# Reshaping a nanobody against a bacterial HNH endonuclease

The starting design was a nanobody that sat against a bacterial HNH endonuclease mainly through two loops, CDR2 and CDR3. Every structure and binding effect described here is a model's prediction, not an experimental finding.

Target sequence: MTTNYTNTFIAVAPDCPVVVAEAPPVTATPTVAALQFELISEHPYEMTSDEILFAVHAIRNSISEAERAVGWERFFAKDQACLRASPLGKRYGWGTHHDADGRVALHGIGTPEYDRLAYRTDITHKAAMRSSRA

Starting nanobody: EVQLQASGGGLVQAGGSLRLSCAASGSIDTFISMAWYRQSPGKERELVAKSIVGFARYADSVKGRFTISNDAAKNTVDLQMNSLKPEDTAVYYCNAKRILRSGGQYVLEDVWGQGTQVTVSS

The predicted pose of the binder on its target:
Amino acid sequence: MTTNYTNTFIAVAPDCPVVVAEAPPVTATPTVAALQFELISEHPYEMTSDEILFAVHAIRNSISEAERAVGWERFFAKDQACLRASPLGKRYGWGTHHDADGRVALHGIGTPEYDRLAYRTDITHKAAMRSSRA
Amino acid sequence: EVQLQASGGGLVQAGGSLRLSCAASGSIDTFISMAWYRQSPGKERELVAKSIVGFARYADSVKGRFTISNDAAKNTVDLQMNSLKPEDTAVYYCNAKRILRSGGQYVLEDVWGQGTQVTVSS
Repeated sequence: MTTNYTNTFIAVAPDCPVVVAEAPPVTATPTVAALQFELISEHPYEMTSDEILFAVHAIRNSISEAERAVGWERFFAKDQACLRASPLGKRYGWGTHHDADGRVALHGIGTPEYDRLAYRTDITHKAAMRSSRA
Repeated sequence: EVQLQASGGGLVQAGGSLRLSCAASGSIDTFISMAWYRQSPGKERELVAKSIVGFARYADSVKGRFTISNDAAKNTVDLQMNSLKPEDTAVYYCNAKRILRSGGQYVLEDVWGQGTQVTVSS
């Protein structure tokens, strides 16, 4: 299975509570959202969604480099939630742009780049999942 | 407090091989990325290879010739350079990034090693 998108902008959720993007909160151990934030914001357009999701999994479960190929197969043998389900877009105001190679960058609400991507007509548009049912 | 030390540079004939090592003063498992950059005289520093939690990326000019890898036993990130060309002559620098928790925020520690000279003669 894959979580990758190509040529797609995932806008923040319709019920995202912020009007300016903000970093996920700091905890004793980094959350999934905090690790996604650091990986993507430091490596814009360098990782696919699948690579980001697996990298977070590997960090949180201390998967060694030697075990990563098997770990990858095991991880994606189950359905994995895509970045539409991430708190980055649901709560913290981060859109994700997935380029032609499926590589991801973050763009925060309240910035010109977010607005430019949100109004592009030559790419697919999706929204992050709502935090609550309507 | 984390320090990086690059080593393994030297003079080599075209077509030869070298292995660079970047030793870290802390566990390499705590880094989210490690990278090798190079700088030739009169040029900007350029990315050679990067490992982002084990996912390798390479500059087009070195694909198929260079391999980045972690050596947990030595606590190093290595760059195996094969089929070396005179245009690979440069000072090579290693870089690492890790997430630190500081003052109620996550901050990114960005650490650079001192360079190691690689010279490839024709």

Numbering is sequential along each chain, not an antibody scheme. In CDR2, Ile52, Val53 and Phe55 lay against a largely hydrophobic surface, while Lys50 and Arg57 formed salt bridges with the target's Glu46 and Glu51. CDR3 ran past the target's Glu38 and Glu42 to the loop from Val26 to Pro30. Each design below altered the nanobody and was compared with the running best.

## Phenylalanine in place of Ile32

Ile32, in CDR1, only grazed the target's Leu39 and Ile59. Honestly, the prediction for phenylalanine looked like a step backward. The ring pressed against both residues, but the binder's Arg101 and Tyr106 lost hydrogen bonds to the target's Thr27. The extra bulk may have shifted the binder.

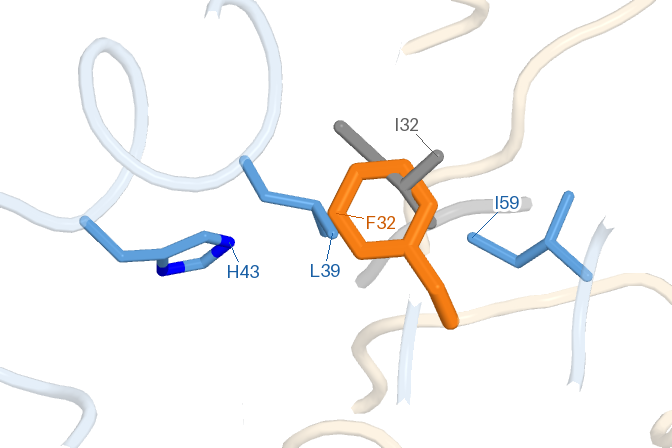
Phenylalanine (new side chain, orange) in place of Ile32 (old side chain, gray), with the target's Leu39, His43 and Ile59 in blue. These views use one predicted model apiece and draw its polar contacts as dashes; the text counts only contacts that most of the models share.

## Tyrosine in place of Ile52

Ile52, in CDR2, rested against the target's His43, Glu46 and Met47. The model suggested that tyrosine severely hindered recognition. No reliable pose emerged, so crowding by the larger ring is only a plausible explanation.

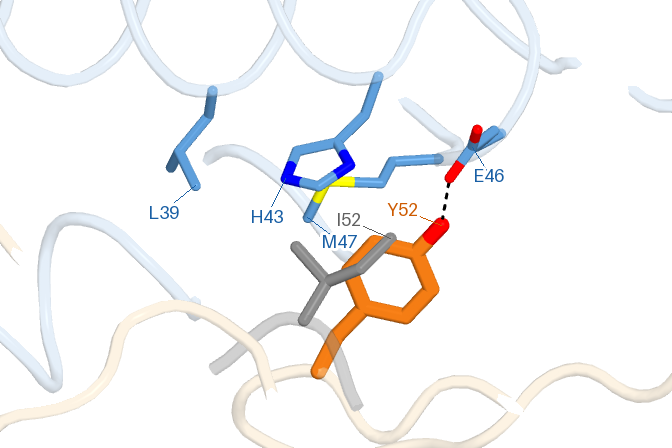
Tyrosine in place of Ile52, with the target's Leu39, His43, Glu46 and Met47.

## Isoleucine in place of Leu108

Leu108, in CDR3, leaned on the target's Glu42. With isoleucine there, the binder was expected to grip more tightly, and this became the running best. The new residue touched the same glutamate, so contacts do not explain the gain.

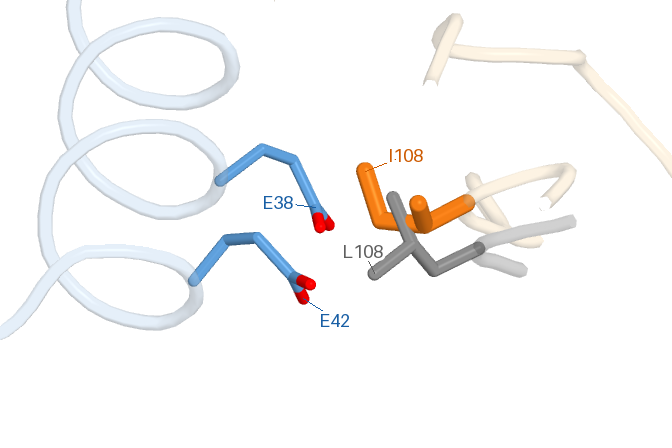
Isoleucine in place of Leu108, with the target's Glu38 and Glu42.

## Leucine in place of Gln105

Gln105, also in CDR3, just brushed the target's Val26. The leucine variant was predicted to bind more tightly and was carried forward. Leucine settled against Val26 and Thr27, and the binder's Ile99 reached the target's Pro30, although CDR1 lost contacts with the target's Ser64 and Glu65. A nonpolar side chain probably covers the valine better than an amide does.

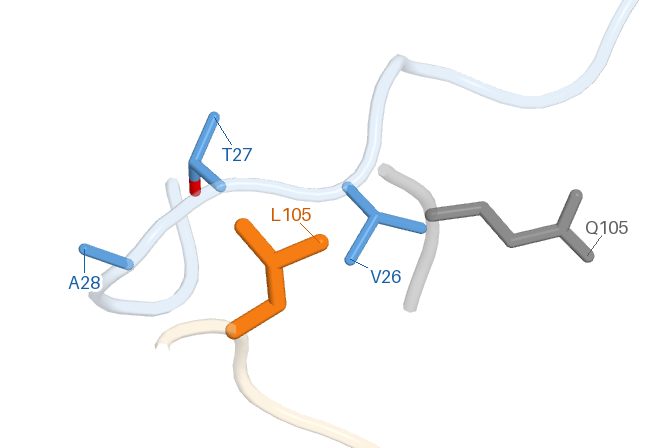
Leucine in place of Gln105, with the old binder laid onto the new pose and the target's Val26, Thr27 and Ala28.

## Glycine in place of Leu100

Leu100, in CDR3, had no lasting contact with the target. In the prediction, glycine looked like an improvement, and it was kept. It made no steady contact either; its flexible backbone may have helped the loop settle.

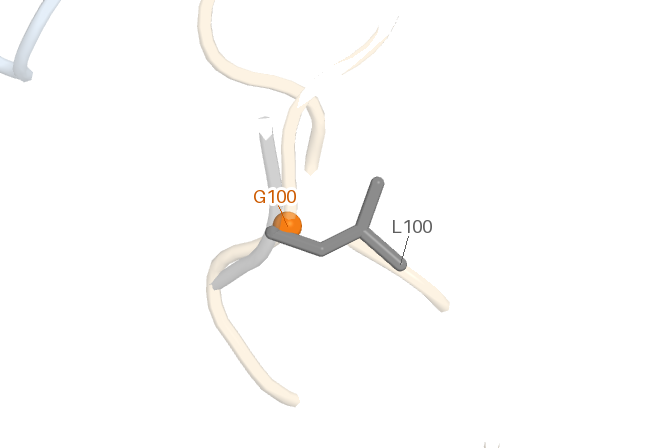
Glycine in place of Leu100, with no target residue close enough to draw.

## Leucine, tyrosine, isoleucine and leucine in place of Ile32, Lys50, Arg57 and Ile108

In the running best, Ile32 touched the target's Ile59, and Ile108 its Glu38. Lys50 bonded to the target's His43 and Glu46, while Arg57 paired with Glu51 and bonded to the Glu46 backbone.

The model suggested that these replacements together greatly weakened recognition, and it could not place the binder reliably. Removing positive charges from an acidic patch is a likely cause, but no single replacement can be blamed.

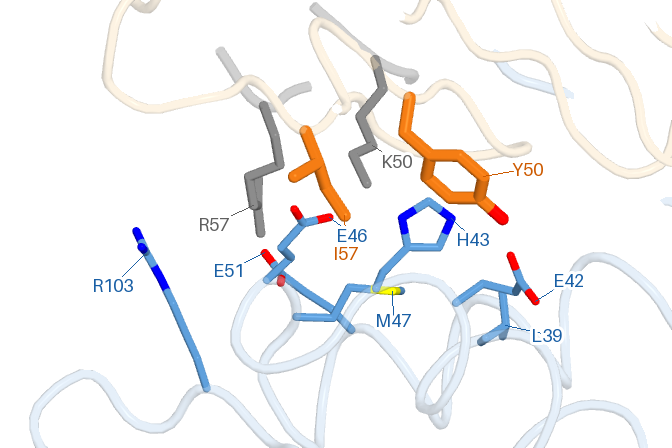
Isoleucine in place of Arg57 and tyrosine in place of Lys50, with target residues including His43, Glu46, Glu51 and Arg103.

## Alanine in place of Ser102

Ser102, in CDR3, had no consistent partner on the target. With alanine, the expected grip was about the same, so serine stayed. Alanine found no partner either, suggesting that the hydroxyl mattered little.

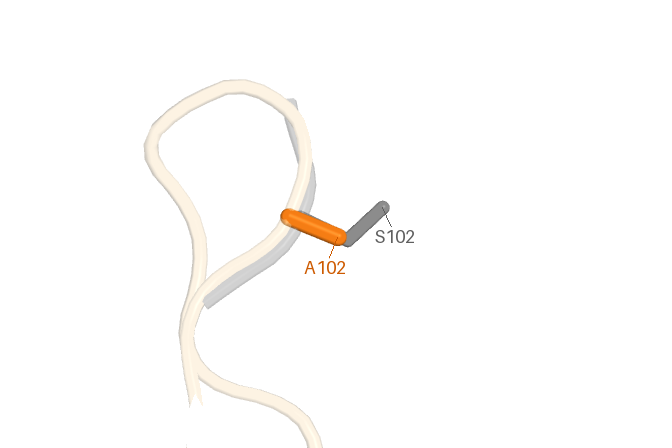
Alanine in place of Ser102, with no target residue within drawing range.

## Aspartate in place of Tyr106

Tyr106, in CDR3, lay across the target's Val26, Thr27, Pro30 and Ala34, and formed backbone hydrogen bonds with Thr27 and Ala28. The aspartate variant was predicted to bind far less tightly. Only the Thr27 backbone bond and the Pro30 contact survived. A short, charged side chain presumably could not cover this mostly nonpolar surface.

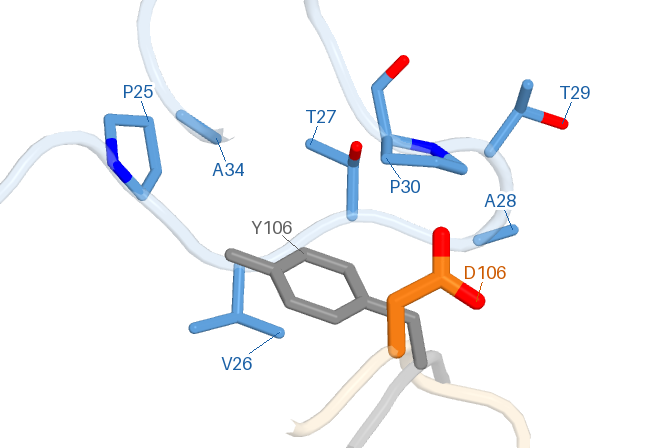
Aspartate in place of Tyr106, with the target's Pro25 through Pro30 and Ala34.

## Asparagine, glutamate, isoleucine and phenylalanine in place of Ile32, Arg101, Leu105 and Tyr106

Ile32 touched the target's Ile59, Arg101 skimmed its Ala28, and Leu105 and Tyr106 held the loop around Val26. As modelled, this combination looked like a step backward.

Asn32 hydrogen-bonded to the target's Glu38 and Glu101 met Val26, which Ile105 now scarcely reached. Phe106 moved toward the target's Ala23, Phe37 and Glu38, giving up the backbone bonds. That looser hold on the loop may have mattered, though the replacements cannot be separated.

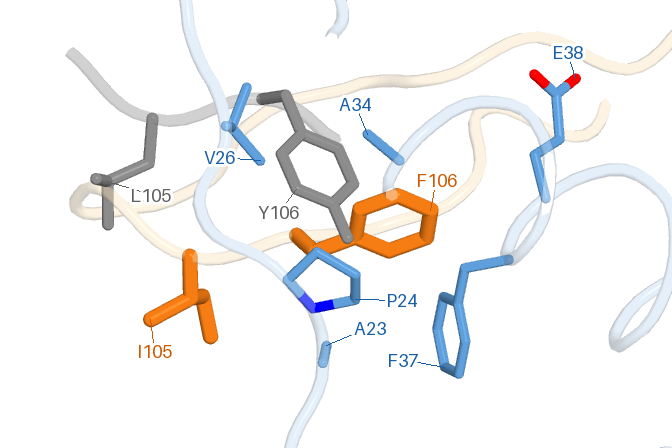
Phenylalanine in place of Tyr106 and isoleucine in place of Leu105, with the old binder laid onto the new pose and target residues including Ala23, Val26, Phe37 and Glu38.

## Tyrosine in place of Ile52, on the updated binder

Ile52 now rested on the target's His43 and Met47. The model suggested that tyrosine again badly hindered recognition. The ring kept Met47 but lost His43, and the binder's Val53 lost its hydrogen bond to the target's Arg68. Both tyrosine designs fit a site too tight for so large a residue.

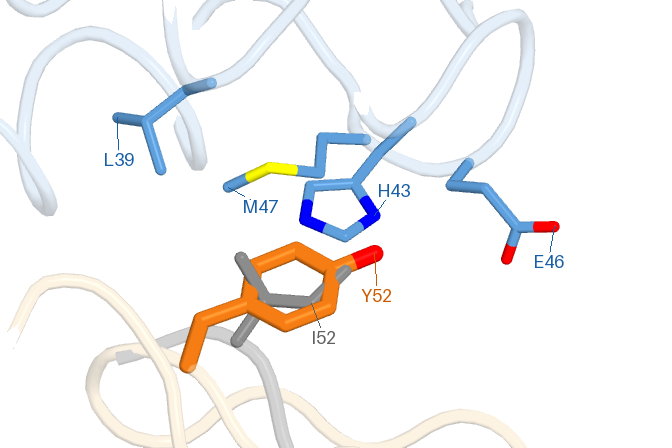
Tyrosine in place of Ile52 on the updated binder, with the target's Leu39, His43, Glu46 and Met47.

## Histidine, valine, leucine and serine in place of Ser33, Ile52, Ile99 and Leu105

Ser33, in CDR1, grazed the target's His43. Ile52 touched its His43 and Met47, Ile99 its Pro30, and Leu105 its Val26 and Thr27. With these replacements, the binder was expected to grip more loosely.

His33 pressed against the target's His43, and Val52 and Leu99 kept the old partners. Ser105, however, only skimmed the loop, and the Val53 hydrogen bond disappeared. Losing Leu105 is a reasonable suspect, given its earlier benefit, but was not isolated here.

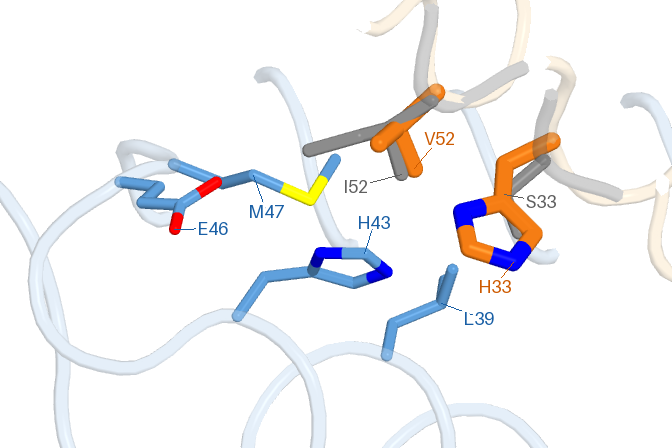
Valine in place of Ile52 and histidine in place of Ser33, with the target's Leu39, His43, Glu46 and Met47.

## Asparagine in place of Ile32

Ile32 sat against the target's Ile59. The variant with asparagine alone was predicted to bind less tightly. Asn32 still touched Ile59, but the binder's Val53 lost its bond to the target's Arg68. Taken with the phenylalanine result, this suggests a position suited to a medium-sized aliphatic residue.

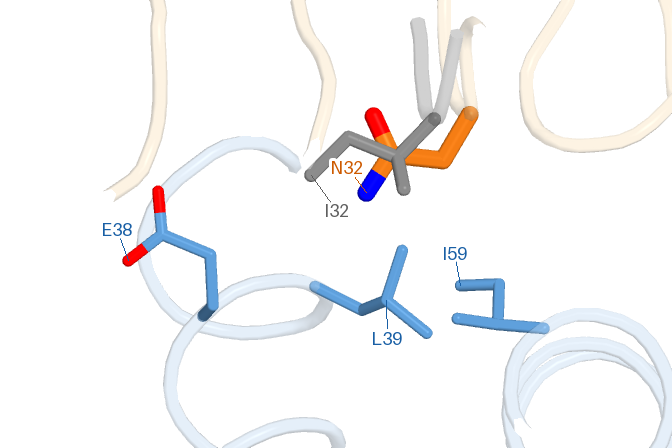
Asparagine in place of Ile32, with the target's Glu38, Leu39 and Ile59.

## Glutamate in place of Lys50

Lys50, in CDR2, hydrogen-bonded to the target's His43 and formed a salt bridge with Glu46. Honestly, glutamate looked like a setback in the prediction. It lost both bonds and hardly reached His43. This patch probably favors a positive charge, which would also fit the earlier design containing Tyr50.

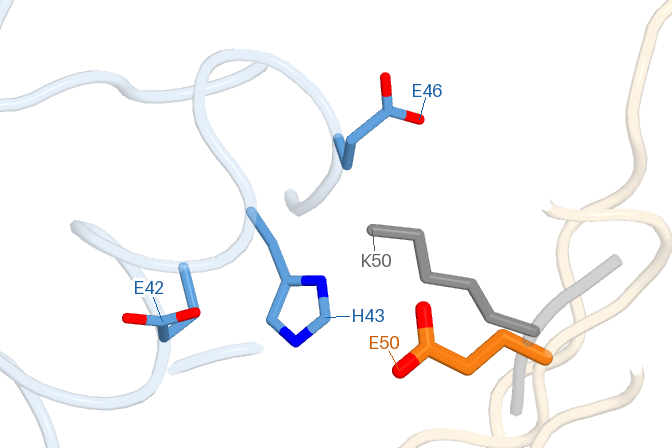
Glutamate in place of Lys50, with the target's Glu42, His43 and Glu46.

## Glutamate, leucine, leucine and arginine in place of Asp29, Ile32, Ala56 and Lys97

Asp29, in CDR1, brushed the target's Ser64 and Glu65, and Ile32 touched its Ile59. Ala56, in CDR2, made no steady contact, while Lys97, in CDR3, paired with the target's Glu42. The model suggested that this set enhanced recognition, and it became the running best.

Arg97 formed salt bridges with both Glu38 and Glu42, and Leu32 touched Glu38 as well as Ile59. Glu29 only grazed Ser64, and Leu56 found no partner. Arginine's broad charged group may suit the neighboring glutamates, but the credit belongs to the set.

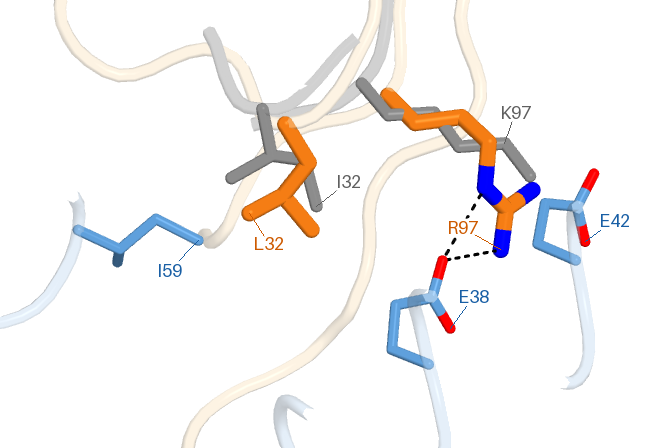
Arginine in place of Lys97 and leucine in place of Ile32, with the target's Glu38, Glu42 and Ile59.

## Asparagine in place of Asp110

Asp110, in CDR3, had no lasting target contact. With asparagine, the expected grip was about as tight as before, so aspartate stayed. Asn110 also stayed clear of the target, which may explain why the charge mattered little.

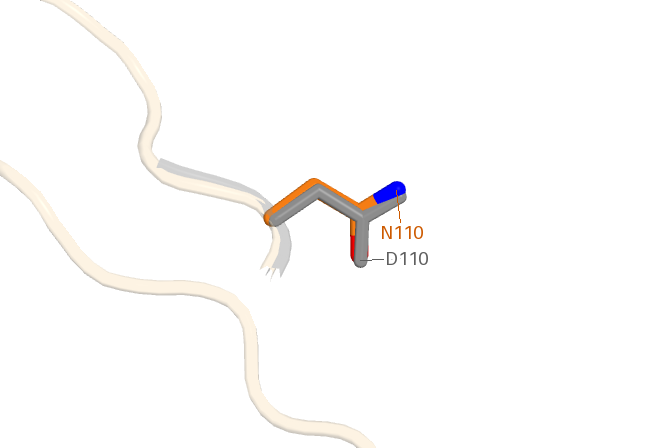
Asparagine in place of Asp110, with no target residue near enough to show.

## The best design

The best design carried Glu29, Leu32, Leu56, Arg97, Gly100, Leu105 and Ile108. It was predicted to bind far better than the start, with a confidently modelled interface.

Final nanobody: EVQLQASGGGLVQAGGSLRLSCAASGSIETFLSMAWYRQSPGKERELVAKSIVGFLRYADSVKGRFTISNDAAKNTVDLQMNSLKPEDTAVYYCNARRIGRSGGLYVIEDVWGQGTQVTVSS

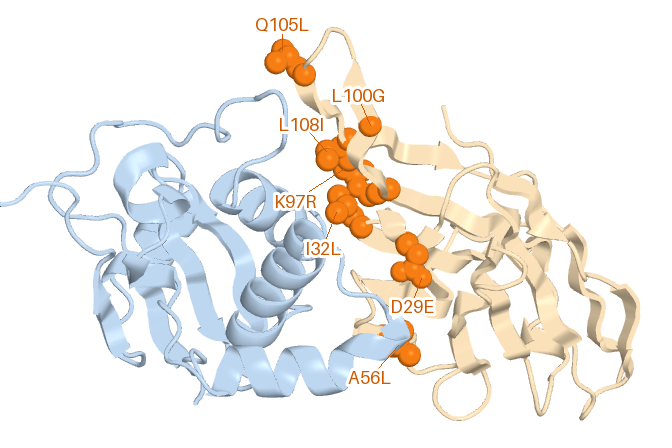
The final complex, with the target in pale blue, the binder in pale orange and side chains that differ from the start as orange spheres.

## What this target wants

The predictions favor nonpolar cover for the target's Val26 to Pro30 loop, supplied by the binder's Leu105 and Tyr106, with backbone hydrogen bonding to Thr27. They also favor positive charges facing the target's glutamates: Lys50 at Glu46 and, less certainly, Arg97 at Glu38 and Glu42.

Medium-sized aliphatic residues appear to suit binder positions 32 and 52. Isoleucine was preferred at 108 and glycine at 100, for reasons the contacts leave open. The binder's Val53 and Phe55 held the surface around the target's Phe54, Ile59 and Trp72, but were never varied.

The predictions argue against tyrosine at binder position 52, phenylalanine or asparagine at 32, and acidic residues at 50 or 106.